# Mutating a minibinder against peptide-methionine (R)-S-oxide reductase

The target was peptide-methionine (R)-S-oxide reductase from an unclassified Pseudoalteromonas.

Target sequence: MKTCWTKHLTQEQKAVCEHGGTEYPHTGEYNNHFEKGVYACICCKLPLFDGDSKFKTGCGWPAFVKPFDNAVKYLVDETHGMKRTEVRCNKCDSHLGHVFDDGPTEEGTRYCINSICLSFDNYN

Starting binder sequence: DEAAIEAIVRRALGHETMRAMREDYERARREGGILQRSPELEEAFRRAFEEARRELRRAGIRLSEEELQRRLSRRFSRFYI

All structures and effects on binding were computed rather than measured, and reflect how a predictive model judged the interface.

Step 1. The starting binder, which served as the first reference, received R29Q, Q36E and F49Y. In helix 2, R29 had hydrogen-bonded to target Y24, while loop residue Q36 had grazed target A15 and G21, and F49 in helix 3 had grazed target G81. The variant was predicted to bind much worse. It could not be placed reliably on the target. Shortening R29 may have cost the hydrogen bond, but the mutations' effects could not be separated.

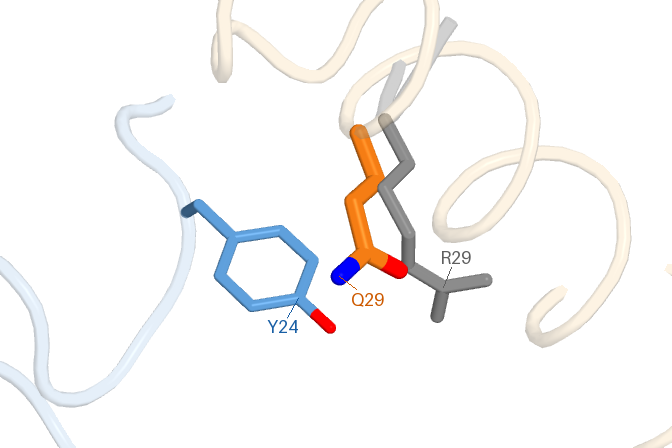
R29Q beside target Y24, with the old side chain gray, the new one orange and the target blue. Only one of the repeated predictions is pictured each time, with dashes for its possible hydrogen bonds; the description keeps to bonds found in a majority of the models.

Step 2. I34R, E42Y and S73E were made together. The binder's loop residue I34 had rested against target E12, A15, V16 and G21. E42 in helix 3 had hydrogen-bonded to target H80, and S73 in helix 4 to the backbone of target K83. The predicted effect was strongly negative, and no dependable pose emerged. Long, charged side chains may have fitted poorly where a nonpolar isoleucine and a small serine had sat.

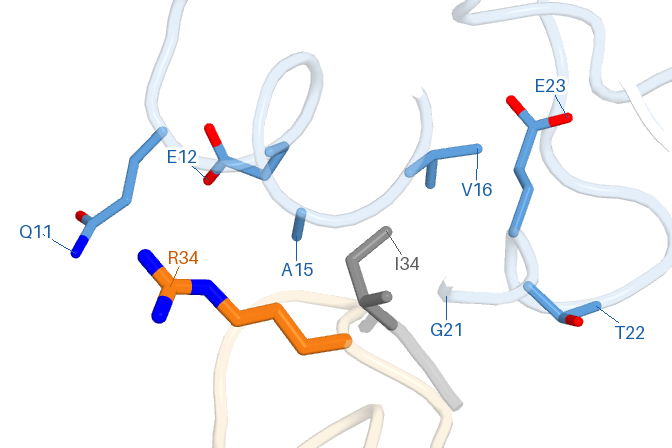
I34R overlaid on the reference pose, near target E12, A15, V16 and G21.

Step 3. I34D and E42Y altered two of the same contacts, this time alongside S77H. In helix 4, S77 had touched target F100 and hydrogen-bonded to target R110. The set was predicted to impair binding severely, leaving the new contacts uncertain. Aspartate plausibly suited the partly nonpolar patch badly, and histidine may have been too large for the serine's place.

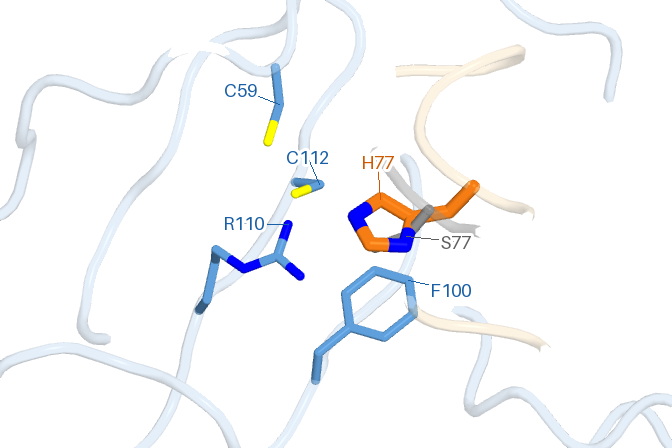
S77H overlaid on the reference pose, near target C59, F100, R110 and C112.

Step 4. I34M and Q36Y changed the binder loop facing target A15 and G21, and Q69Y replaced a helix 4 glutamine that had lain along target G81, M82 and K83. This combination was predicted to diminish binding greatly and gave no trustworthy complex. Methionine kept position 34 nonpolar, so its different shape or the bulk of the tyrosines could have been responsible.

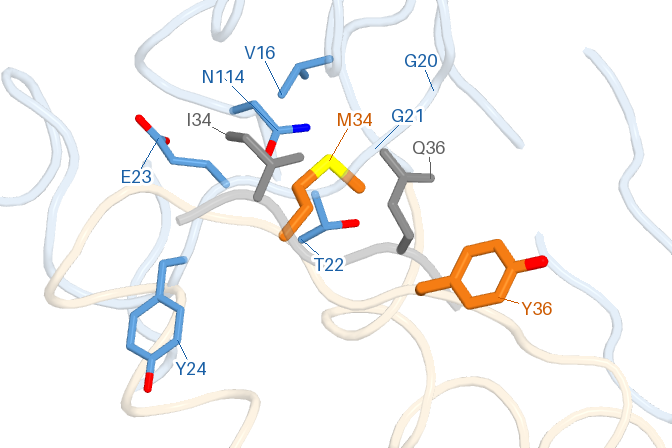
I34M and Q36Y overlaid on the reference pose, near target V16, G21 and T22.

Step 5. R46K, R70M and S73R replaced three polar binder residues. R46 had hydrogen-bonded to target H80, R70 had formed a salt bridge with target D101, and S73 had sat against target K83 and R84. The variant was predicted to bind far worse, and its position on the target was unresolved. Methionine could not supply the salt bridge, and an arginine at 73 probably brought unwelcome bulk and charge next to two basic residues.

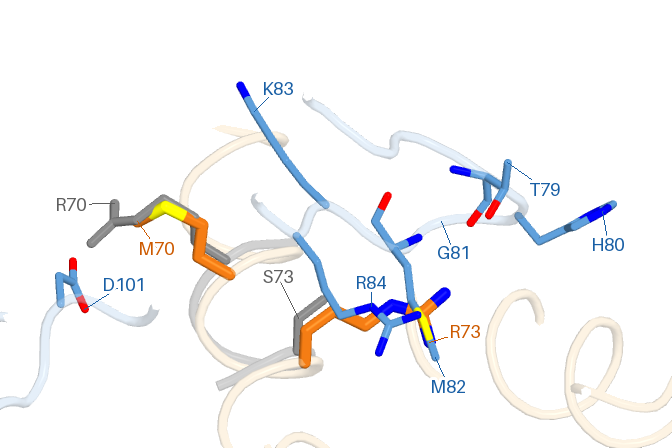
S73R and R70M overlaid on the reference pose, near target K83, R84 and D101.

Step 6. Q69N, F76L and I81F were combined. Binder Q69 had lain along target G81 to K83, and F76 had only brushed target M82. The C-terminal I81 had contacted target W61 and C112, with its backbone hydrogen-bonded to target R84 and H98. The mutations were predicted to improve binding, and the variant became the reference. N69 hydrogen-bonded to the target backbone at G81 and K83, and L76 leaned on target M82. F81 lost the bond to target H98 but extended its packing to target T22, G97, H98 and F100. Elsewhere, binder R37 reached target H80 and binder R78 reached target C59, while I34 left target E12 and V16. The new hydrogen bonds or the fuller terminal packing may have explained the gain.

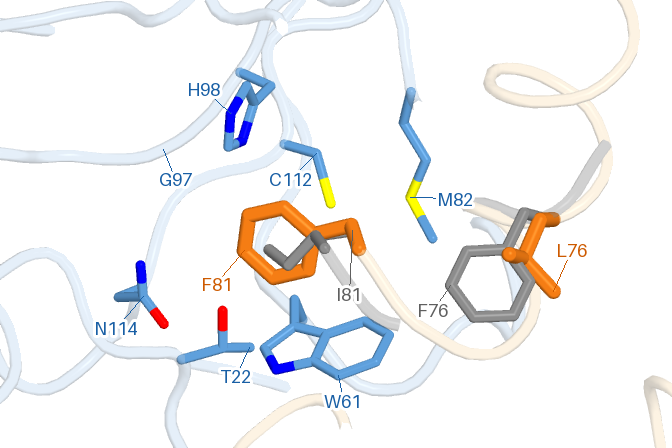
I81F and F76L with target T22, W61, M82, H98 and C112.

Step 7. L76F restored the original residue where leucine had met target M82, and F81M replaced the ring lying among target T22, W61, H98, F100 and C112. The pair was predicted to boost binding greatly and was carried forward with N69. F76 kept the contact with target M82, whereas M81 touched only target T22, W61 and C112 and lacked the backbone bond to target R84. The binder also lost R29's hydrogen bond to target Y24 and E66's salt bridge with target K83. These contacts did not explain the gain, although a flexible methionine may have fitted with less strain.

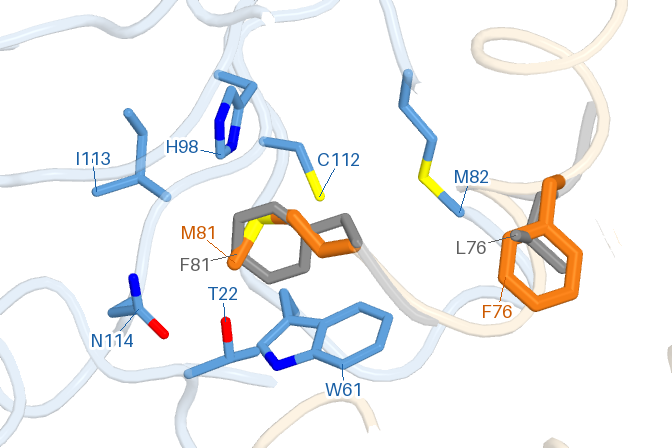
F81M and L76F with target T22, W61, M82 and C112.

Step 8. The new reference received I34W, E42K and R74G. Binder I34 had touched target A15 and G21, E42 had touched target H80, and R74 had lain against target F100 and D102 while pairing with D101. The predicted effect was strongly negative, with no reliable placement. Glycine removed a charged side chain and may have weakened helix 4, while tryptophan may have crowded the loop.

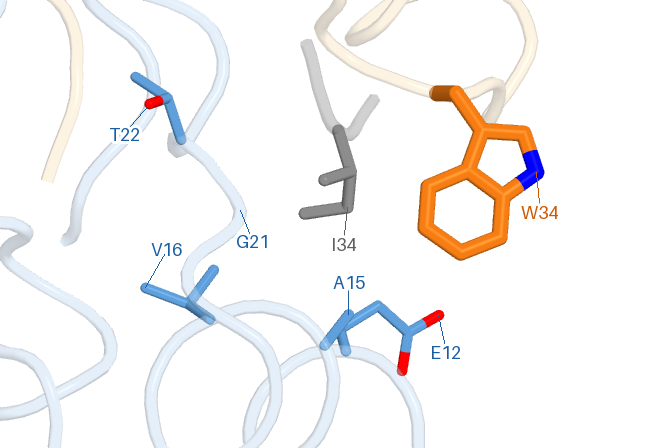
I34W overlaid on the reference pose, near target A15, V16 and G21.

Step 9. R37Y, N69W and M81Y introduced three aromatic rings. Binder R37 had contacted target H80 and M82, N69 had bonded to the target backbone at G81 and K83, and M81 had occupied the site by target W61. The variant was predicted to bind much worse, and its contacts could not be assigned. Any relief from removing R37's charge near target R84 was presumably outweighed by crowding or by losing the asparagine's hydrogen bonds.

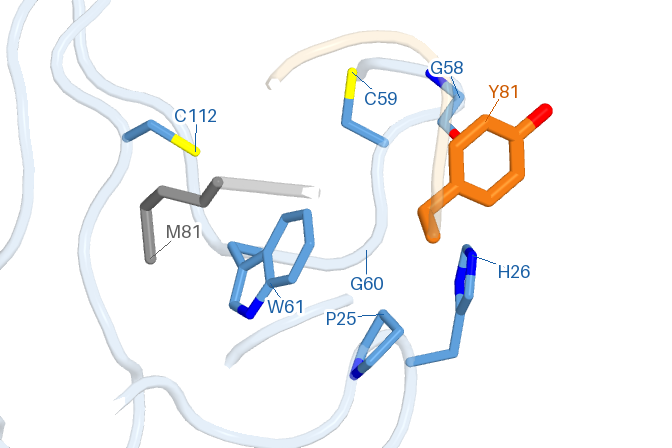
M81Y overlaid on the reference pose, near target C59, W61 and C112.

Step 10. R29K and S77M were paired. Binder R29 had rested on target Y24, and S77 had sat against target F100 while bonding to target R110. The pair was predicted to impair binding sharply and yielded no convincing pose. Because lysine preserved the charge at 29, replacing the small, hydrogen-bonding serine seemed the likelier cause, though neither mutation was tested alone.

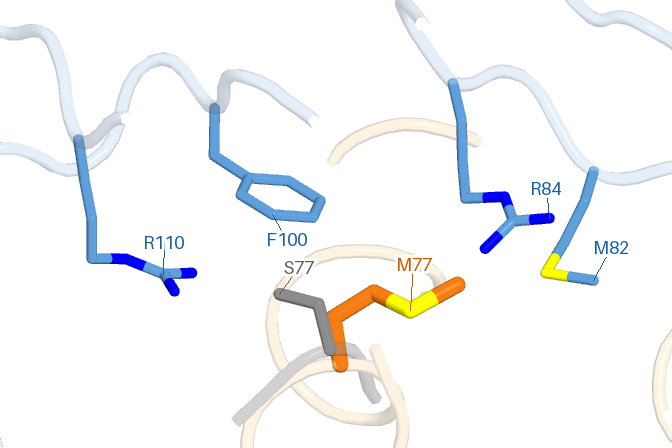
S77M with target M82, R84, F100 and R110.

Step 11. E42F and F45L in helix 3 were joined by R74Q in helix 4. E42 had touched target H80, F45 had covered target G81 and M82, and R74 had formed a salt bridge with target D101. The predicted effect was negative. F42 still met target H80, but L45 reached only target M82, and Q74 touched target F100 and D102 without the salt bridge. Binder N69 and S73 lost their bonds to the target backbone at G81 and K83, respectively. Added packing on target V16 and M82 apparently did not make up for these polar losses.

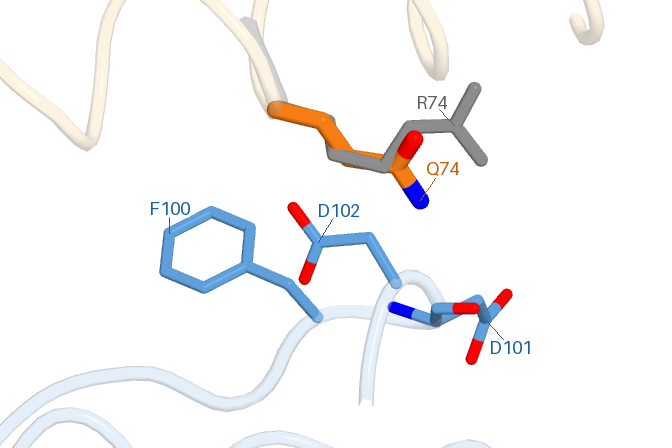
R74Q with target F100, D101 and D102.

Step 12. Y25L, R70E and S77R came next. In binder helix 2, Y25 had lain against target Y24 and P25, while R70 had paired with target D101 and S77 had bonded to target R110. The set was predicted to diminish binding severely. No pose was dependable, but repulsion was a plausible cause, since the reference geometry would have put glutamate near target D101 and arginine near target R110.

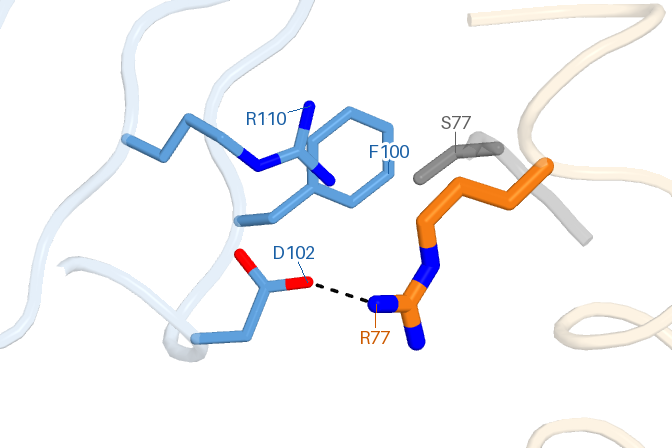
S77R with target F100, D102 and R110.

Step 13. Y25W and Y80L replaced two binder tyrosines, the first against target Y24 and P25 and the second, near the C terminus, just skimming target W61. The variant was predicted to bind worse. W25 kept the old partners and added target T22, E23 and W61, and L80 met target H80 and M82. Binder I34 and Q36 also gained contacts, but A28 lost its packing on target Y24, as did L35 on target T22 and Y24. The larger ring may have displaced neighbours whose fit mattered more than the added contacts.

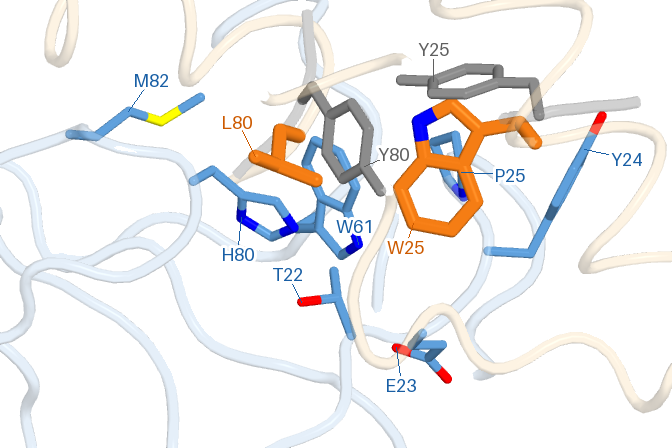
Y25W and Y80L with target T22, Y24, P25, W61, H80 and M82.

Step 14. I34N, N69Y and M81S were applied together. Binder I34 had touched target A15 and G21, N69 had bonded to the target backbone, and M81 had nestled against target T22, W61 and C112. They were predicted to impair binding heavily, and the complex could not be modelled with confidence. Small polar residues at 34 and 81 probably gave up nonpolar packing, and tyrosine was unlikely to reproduce the asparagine's bonds.

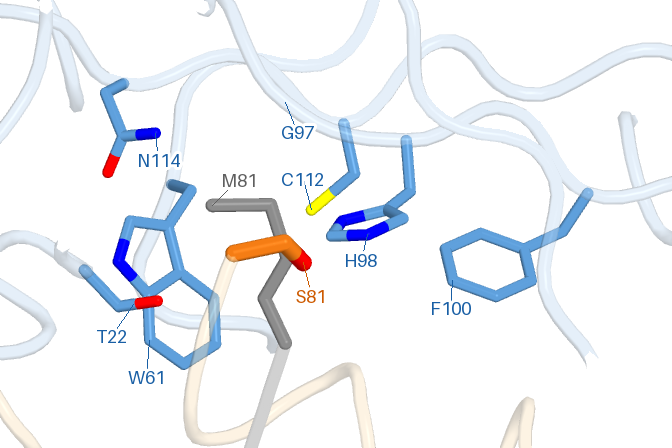
M81S overlaid on the reference pose, near target T22, W61 and C112.

Step 15. Q36E, N69R and M81P were combined. Binder Q36 had lacked a consistent partner, N69 had bonded to the backbone of target G81 and K83, and M81 had contacted target T22, W61 and C112. The predicted effect was positive, and this variant became the reference. E36 remained without a stable contact, and R69 kept only the bond to target G81. P81 retained the methionine's partners and regained the backbone bond to target R84. Binder E66 recovered its salt bridge with target K83, which binder R70 now also touched, and target M82 met binder S73 in place of F76. Proline may have held the terminus in a favorable shape, but its contribution was not isolated.

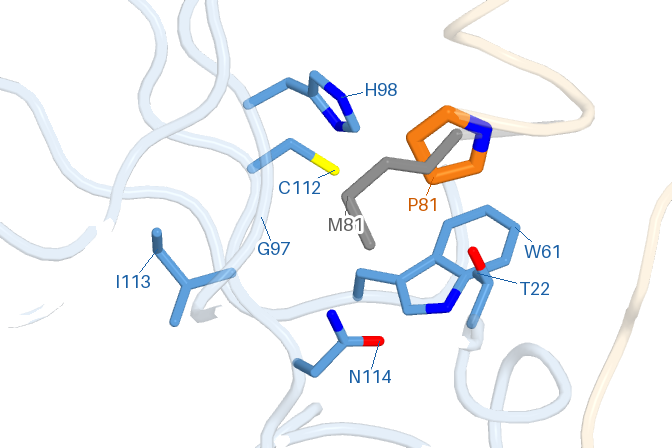
M81P with target T22, W61 and C112.

Step 16. Y25S, R69M and P81F followed. Binder Y25 had rested on target Y24 and P25, R69 had bonded to target G81, and P81 had sat by target W61 while bonding to target R84. The variant was predicted to bind far worse and had no reliable pose. Phenylalanine at 81 had been accommodated in step 6, so losing the ring at 25 or the hydrogen-bond donor at 69 seemed the likelier explanation.

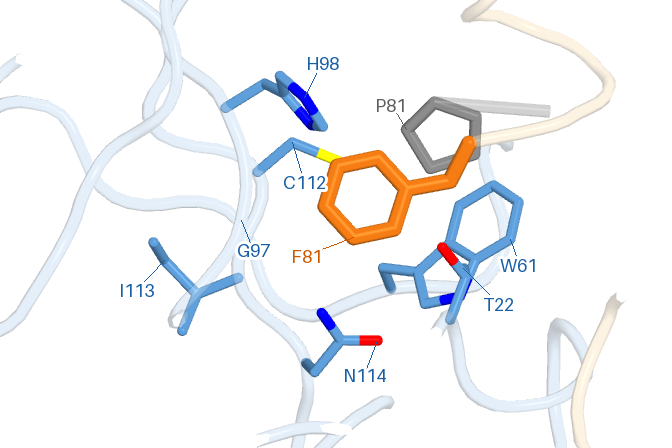
P81F with target T22, W61, H98 and C112.

Step 17. I34N and R70Y were paired. Binder I34 had contacted target A15 and G21, and R70 had lain against target K83 while forming a salt bridge with target D101. The pair was predicted to diminish binding greatly, leaving the bound arrangement unclear. Losing the nonpolar contact, the charge pair or both could have accounted for this.

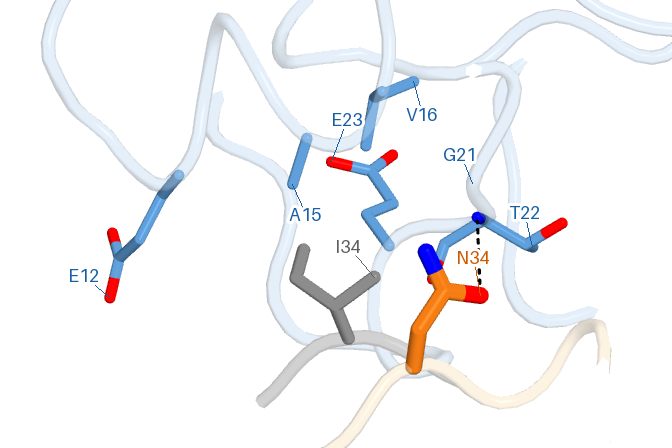
I34N with target A15, V16, G21 and T22.

The best design was the reference from step 15, which differed from the start by Q36E, Q69R and I81P. It was predicted to bind far better than the starting binder, with a confidently modelled interface.

Final binder sequence: DEAAIEAIVRRALGHETMRAMREDYERARREGGILERSPELEEAFRRAFEEARRELRRAGIRLSEEELRRRLSRRFSRFYP

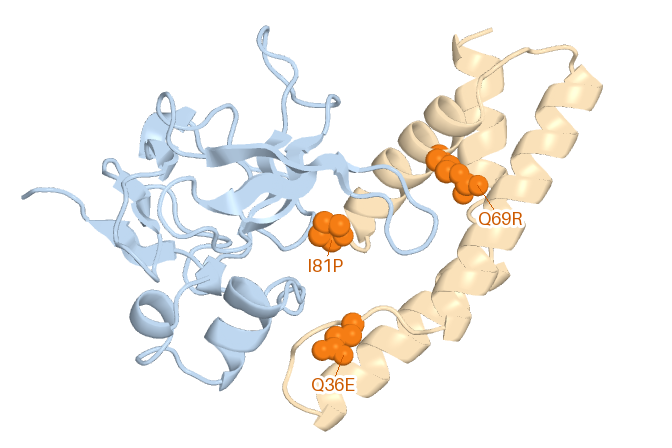
The final complex, with the target pale blue, the binder pale orange and the side chains that differ from the start as orange spheres.

Because mutations always came in groups, the preferences at single positions remained inferences. Facing the target's A15 to P25 stretch, the predictions favored binder Y25 and I34, with the backbones of binder G33 and L35 hydrogen-bonded to target Y24 and T22. Along target H80 to K83, they favored keeping binder E42 and F45, with a hydrogen-bond donor such as asparagine or arginine at 69. In helix 4, they favored small serines at 73 and 77, bonded to target K83 and R110, and arginines at 70 and 74, paired with target D101. At binder position 81, they favored a nonpolar residue such as proline or methionine against target T22, W61 and C112. The predictions disfavored combinations that replaced I34 or Y25, put an aromatic ring at 69, enlarged either serine, removed the positive charge at 70 or 74, or placed serine or tyrosine at 81.